# Stepwise mutation of a nanobody against a DUF4783 domain-containing protein

Target, a DUF4783 domain-containing protein from Cytophagia: MKNSKNIFFTLFVLCTLCGFMSGANSREAEIAEIIRGSIKTGNAHTLAGHFERHLELVIDAEQVDFRHVGEGQAELILKNFFKKYPPKDFKYGFQGMASKVRYCTATYQVANGSNFQVYILMRVTDKDYRINTLHFKKE

Starting nanobody, numbered sequentially along the chain: QVQLVESGGGLVQAGGSLRLSCAASGITLRFYIMAWYRQDPGKQRALVARIYSSTIIDYDDSVKGRFTISRDNAKNTVHLQMNSLKPEDTAVYYCNAISPFNNTQYWGQGTQVTVSS

Structure prediction before any mutation:
């Protein structure tokens, strides 16, 4: 039974990646769409509205590697990133969750260049989802 | 090829401390969800600690306040600092990595921790 619980948890995560099945949460879906729209339009200000006060921010192509950067500085970094690497599309990939976190991957397509693989980790509290970790890794 | 190699296990008296290390090759740990599991004889592996980021960590209740998981990105290692050890902490401890891109799991070979009274 513990094996089936662990297997069920893994399968539950995969089912979540295939769609919003059980535990479907209008706040989760709303935040996911806000993040997608913000990144796809290069809107660092709207995206930063969902940051924790401090977050991990990595952009390997720009030598950005902060374990604990303030949300205001992160906004400025991302504004410059979106300007240098204009977004063409942003498409979610795999996602997973546990009681206190939601995480996902995505592909960030650059209008005139190489794509980035994106990792987003969000801390989940009662009614709030905040971006704790954001990685852009050039393909 | 991906390898996770645990070290730092051994025999220790109750109340003592051990520091487990997990060295990774073939992956960059910062992009993986890292965890320590334990396995008692005849039982399934059970989560001890999982690190999602430096500020989001999940611990089993039995180890909260005594164990600390951490990640050293420069050395590509994850650690488990085990303080105030009890005989019931005796187990084989495994390092685990989960790829968020495809949910592939990687496991180390395990390291024995034995806590004597």
């Amino acid at each position: 039974m513990k094996n089936s619980k662990n297997i069920f948890f893994t399968l539950f995560v995969l089912c979540t990646l295939c769609g919003f099945m059980s535990g479907a949460n209008s706040r989760e879906a709303e935040i996911a769409e806000i993040i997608r729209g913000s990144i796809k339009t290069g809107n660092a200000h709207t995206l930063a509205g969902h940051f924790e006060r401090h977050l991990e921010l990595v952009i390997d192509a720009e030598q950005v590697d902060f374990r604990h950067v303030g949300e205001g500085q992160a906004e400025l970094i991302l504004k410059n990133f979106f300007k240098k690497y204009p977004p063409k599309d942003f498409k979610y990939g795999f996602q997973g969750m546990a009681s206190k976190v939601r995480y996902c991957t995505a592909t960030y397509q650059v209008a005139n260049g190489s794509n980035f693989q994106v990792y987003i980790l969000m801390r989940v509290t009662d009614k709030d989802y905040r971006i704790n970790t954001l990685h852009f890794k050039k393909e | 090829q991906v390898q996770l190699v645990e070290s730092g296990g051994g025999l220790v008296q109750a109340g003592g401390s051990l520091r487990l290390s997990c060295a990774a090759s073939g992956i960059t740990l910062r992009f993986y969800i890292m965890a320590w599991y334990r396995q008692d004889p005849g039982k399934q592996r059970a989560l001890v600690a999982r690190i999602y980021s430096s500020t989001i960590i999940d611990y089993d209740d039995s180890v909260k306040g005594r164990f600390t998981i951490s990640r050293d990105n420069a050395k590509n290692t994850v650690h488990l600092q085990m303080n105030s050890l009890k005989p019931e902490d005796t187990a084989v401890y495994y390092c685990n990595a989960i790829s968020p891109f495809n949910n592939t799991q990687y496991w180390g070979q395990g390291t024995q921790v034995t806590v004597s009274s």

All structures and outcomes below are computed predictions, and none was tested by experiment.

1. The CDR2 mutation S54A was predicted to leave binding about the same as in the starting design. Serine and alanine both only grazed target R67. Packing was lost between binder R30 and target V58 and between binder P100 and target Y103, at no evident cost. The starting design was kept.

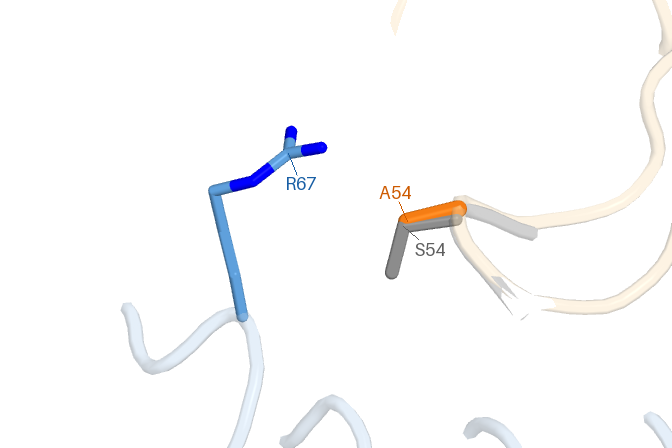
S54A beside target R67, with the old side chain in gray, the new one in orange and the target in blue. Only one of the repeated predictions is pictured each time, with dashes for its possible hydrogen bonds; a bond that most other predictions lack is treated as absent in the text.

2. Y52M and I56L in CDR2, with F101L and N102I in CDR3, were predicted to destabilize the complex severely and were dropped. Binder Y52 had rested on target V101, Y103 and L121, a hydrophobic patch partly shared with binder I56, while binder F101 had lain against target T105 and Q117. The variant could not be placed reliably, so its contacts were unknown and no single mutation could be blamed.

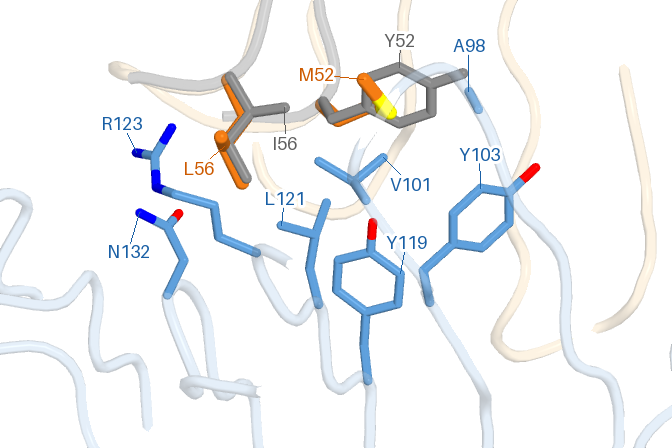
I56L and Y52M with target A98, V101, Y103, Y119, L121, R123 and N132.

3. A variant carrying Y52E, S53Q, T55I and F101S was predicted to bind far worse than the starting design and was discarded. Binder S53 had hydrogen-bonded to target N132, and binder T55 to target R123 and N132. Altering these residues while replacing aromatic rings with polar groups may have disrupted both hydrogen bonding and packing, but no dependable model emerged to show it.

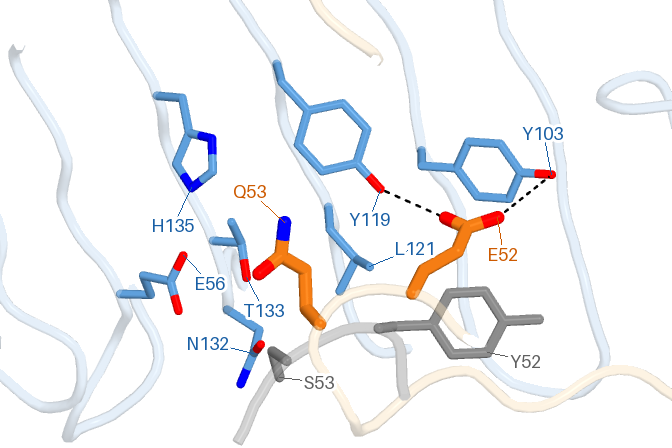
Y52E and S53Q with target E56, Y103, Y119, L121, N132, T133 and H135.

4. S54T made no appreciable difference to predicted binding and was not retained. Threonine skimmed target R67 as serine and alanine had, and binder R30 again left target V58. Binder position 54 thus appeared peripheral, with little preference among these small side chains.

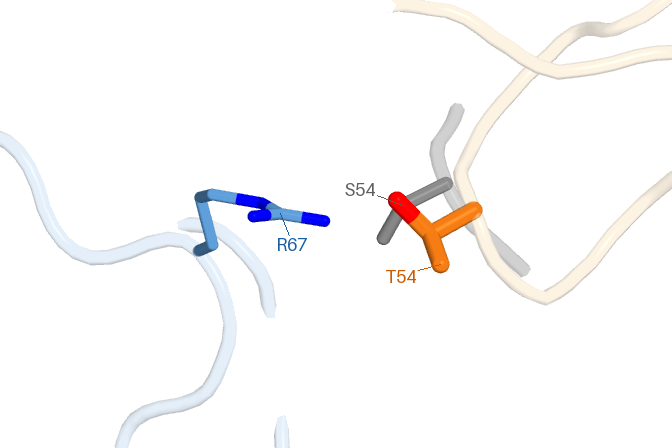
S54T beside target R67.

5. Y52E alone was predicted to destabilize the complex greatly, so the starting nanobody remained the best design so far. The variant had no well-defined placement on the target. Tyrosine had covered target V101, Y103 and L121, and glutamate probably both gave up that packing and brought a charge against a nonpolar surface. This mutation could by itself have accounted for step 3.

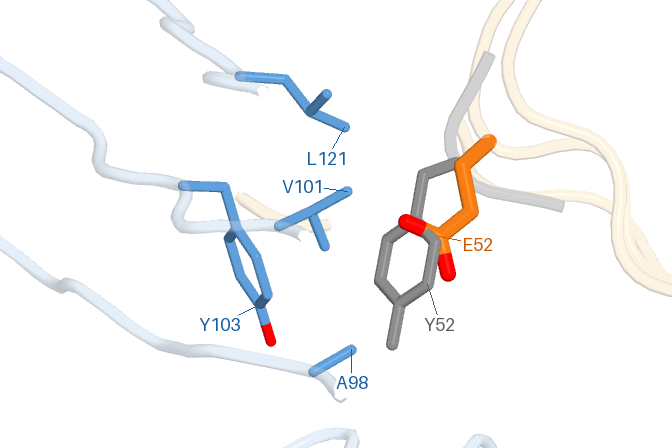
Y52E with target A98, V101, Y103 and L121.

6. The CDR3 mutation P100R was predicted to stabilize the complex and was carried forward. Proline had sat against target Y103, T105 and Y119. Arginine kept the contact with target Y119 and added a salt bridge to target E56 and a hydrogen bond to target H135. Its long aliphatic stem and charged tip plausibly suited a site where aromatic and acidic groups lay together. The nanobody also shifted: binder I33 reached target Y119, and binder F101 exchanged target T105 for H135 and K137.

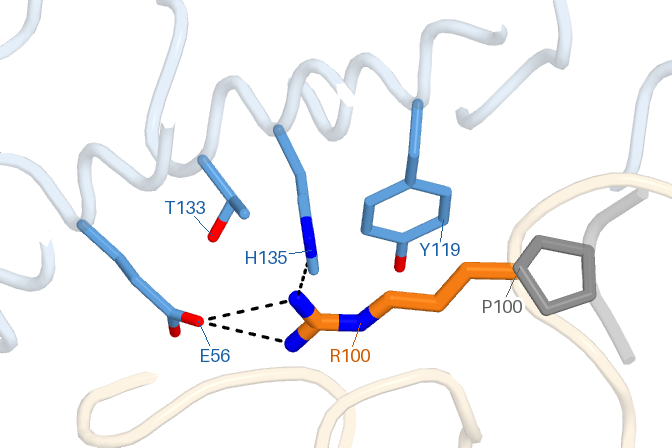
P100R with target E56, Y119, T133 and H135, the earlier binder superimposed on the new pose.

7. With F31V, S53T, R100V and N102I, the nanobody was predicted to bind far worse than the P100R design, and the set was rejected. In CDR1, binder F31 had contacted target D60, H135 and K137. Valine offered less surface there and could not reproduce the polar bonds of binder R100. Both losses may have mattered, although the variant's position was too uncertain to tell.

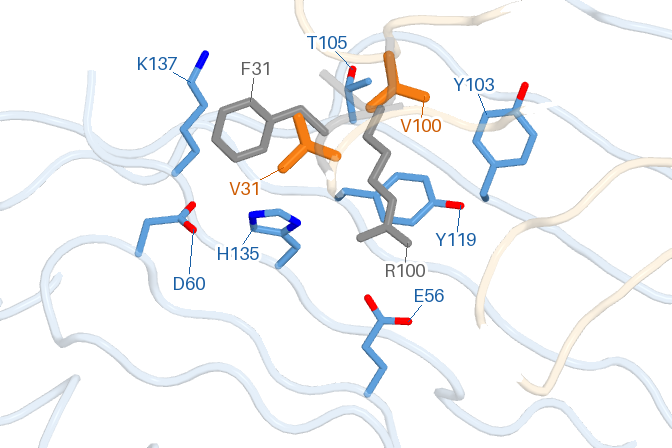
R100V and F31V with target E56, D60, Y103, T105, Y119, H135 and K137, the variant superimposed on the earlier design's pose.

8. F101L was predicted to destabilize the complex and was not adopted. Phenylalanine had spanned target Q117, V118, Y119, H135 and K137, whereas leucine settled on target T105. As the nanobody moved, binder R100 lost its salt bridge to target E56, binder I33 left target Y119, and binder Y52 left target Y103. In this background, the broad ring seemed to help hold the binding orientation.

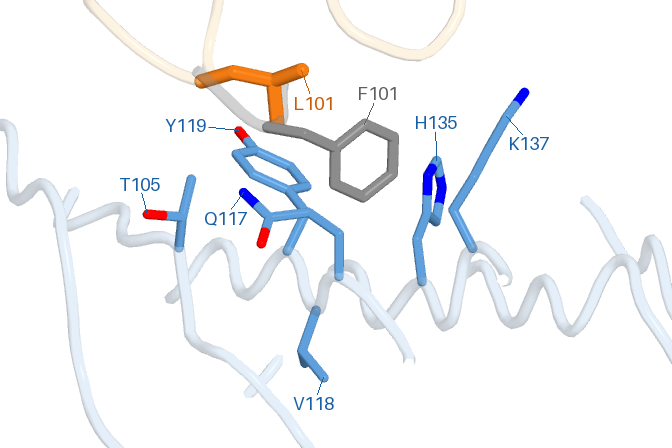
F101L with target T105, Q117, V118, Y119, H135 and K137.

9. Combining Y52F, S53L, R100Y and F101Y gave a design that was predicted to bind far worse and was set aside. Binder F52 still covered the hydrophobic patch, and binder Y101 hydrogen-bonded to target H135. However, binder Y100 lacked arginine's polar bonds, and binder L53 and T55 no longer bonded to target N132. The shifted pose also put binder R30 near the like charge of target R67. Lost polar contacts were a likely cause, although the mutations were not separated here.

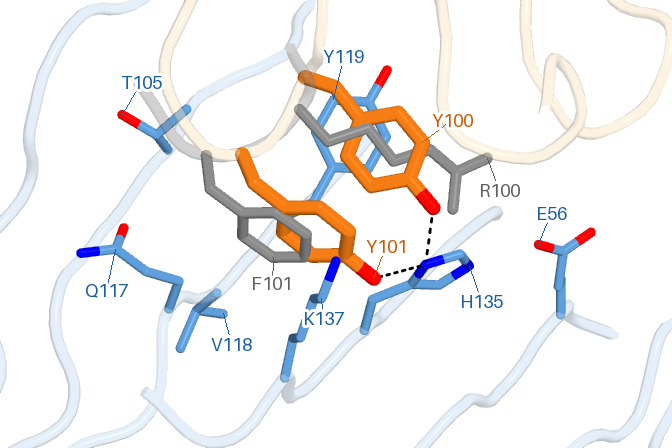
F101Y and R100Y with target E56, T105, Q117, V118, Y119, H135 and K137.

10. The single mutant R100Y was predicted to bind worse, so arginine stayed. Tyrosine retained packing against target Y119 but lost the bonds to target E56 and H135. The nanobody moved, drawing binder I33 off target Y119 and binder F101 off target V118 and H135. Bulk apparently could not replace the charged tip. The smaller penalty than in step 9 suggested that the other mutations there had added to the loss.

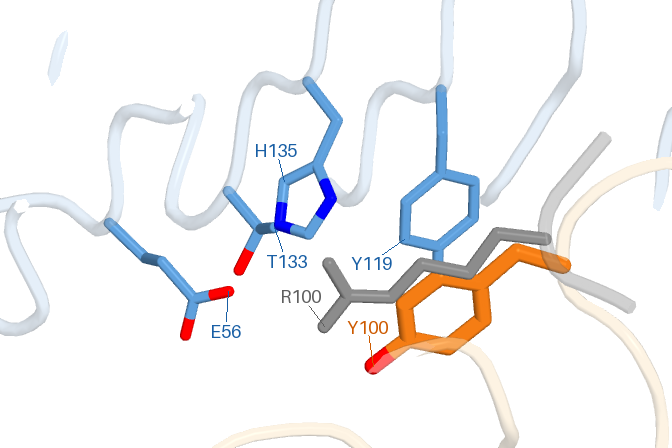
R100Y with target E56, Y119, T133 and H135.

11. S53N, D58N, R100F and F101L together were predicted to destabilize the complex strongly, and none was kept. Binder N53 hydrogen-bonded to target N132 and T133, while binder position 58 had no persistent contact before or after. Binder F100 kept only the packing on target Y119, and binder L101 scarcely reached the target. The CDR3 losses probably outweighed any gain in CDR2.

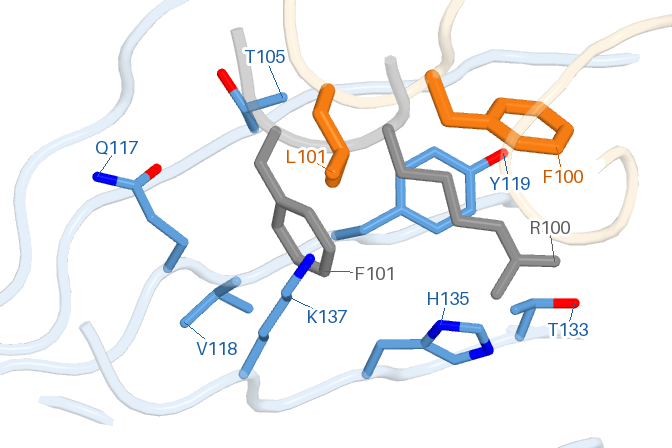
F101L and R100F with target T105, Q117, V118, Y119, T133, H135 and K137.

12. After N103M in CDR3, the nanobody was predicted to bind better, and this mutation joined P100R in the best design so far. Asparagine had only brushed target Y103, whereas methionine lay across target Y103, T105 and Y119, the surface once contacted by binder P100. A flexible, nonpolar side chain presumably fitted these tyrosine rings better than a short amide. An accompanying shift brought binder F31 onto target V58 and binder R30 close to the positive charge of target R67.

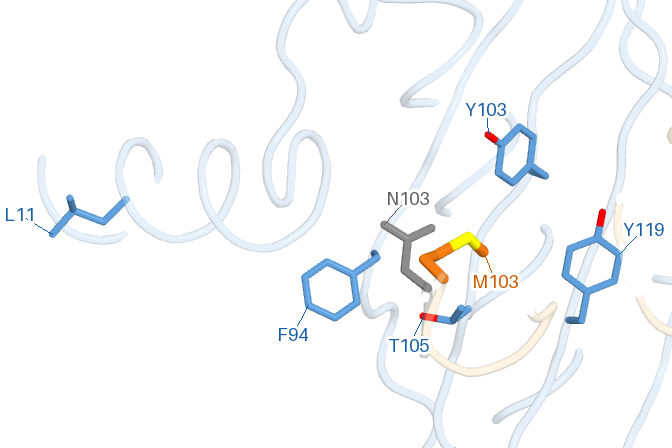
N103M with target L11, F94, Y103, T105 and Y119.

13. S53T left the predicted stability of the complex essentially unchanged and was not taken up. Serine's hydrogen bond to target N132 gave way to glancing contact with target N132 and T133. Binder T55 also lost its bond to target N132, and binder F31 and I56 left target V58 and L121, respectively. These contacts therefore seemed dispensable in this background.

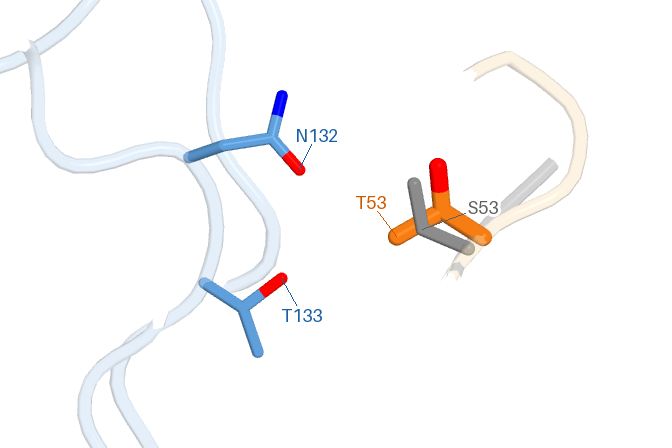
S53T with target N132 and T133, the earlier binder superimposed on the new pose.

14. R100V was predicted to destabilize the complex and was rejected. Like tyrosine and phenylalanine, valine preserved packing against target Y119 but made neither the salt bridge to target E56 nor the hydrogen bond to target H135. No other contacts changed, which strengthened the inference that arginine's advantage lay in those polar bonds.

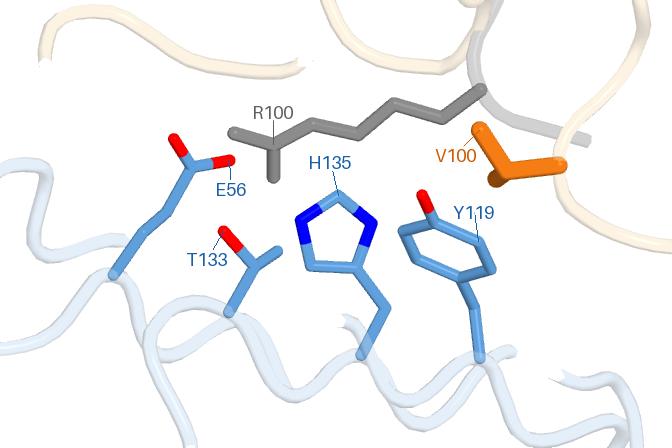
R100V with target E56, Y119, T133 and H135.

15. Y52F, S53T, I57T and F101L were jointly predicted to stabilize the complex, and all were retained. Binder F52 covered target A98, V101, Y103 and L121 just as tyrosine had, suggesting that the hydroxyl was unnecessary. Binder T53 made only marginal contact, binder position 57 still had no steady partner, and binder T55 lost its hydrogen bonds to target R123. Unlike in step 8, binder L101 stayed against target Q117, V118, H135 and K137, perhaps because binder M103 now occupied the surface at target T105. The contacts did not explain the gain, and no single mutation could be credited.

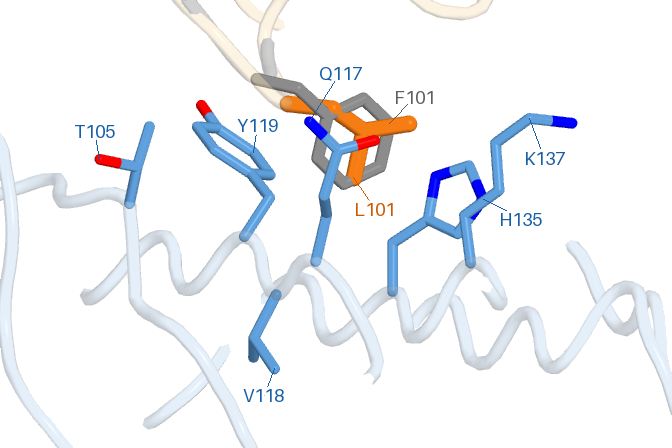
F101L with target T105, Q117, V118, Y119, H135 and K137.

The best design overall carried Y52F, S53T, I57T, P100R, F101L and N103M. It was predicted to bind far better than the starting nanobody, and its interface was modelled with confidence.

Final nanobody: QVQLVESGGGLVQAGGSLRLSCAASGITLRFYIMAWYRQDPGKQRALVARIFTSTITDYDDSVKGRFTISRDNAKNTVHLQMNSLKPEDTAVYYCNAISRLNMTQYWGQGTQVTVSS

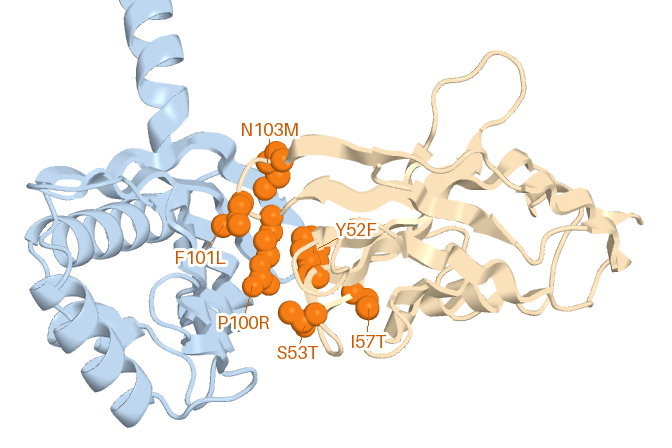
The whole final complex, with the target in pale blue, the binder in pale orange and side chains that differ from the start as orange spheres.

Against this target, the predictions favored nonpolar coverage of the strands together with a well-placed positive charge. In CDR2, this meant an aromatic ring at binder position 52 over target V101, Y103 and L121, with binder I56 alongside. In CDR3, they favored arginine at binder position 100, reaching target E56 and H135, and methionine at binder position 103, against target F94, Y103 and T105. Binder position 101 suited a large hydrophobic residue near target Q117, H135 and K137, with leucine accepted only in the final combination. CDR1 completed the interface, with binder R30 pairing with target E56 and D65 and binder F31 resting on target H135.

Small substitutions at binder positions 53 and 54 mattered little. The predictions disfavored an acidic residue at binder position 52, uncharged replacements for binder R100, and changes that pulled binder position 101 off its patch.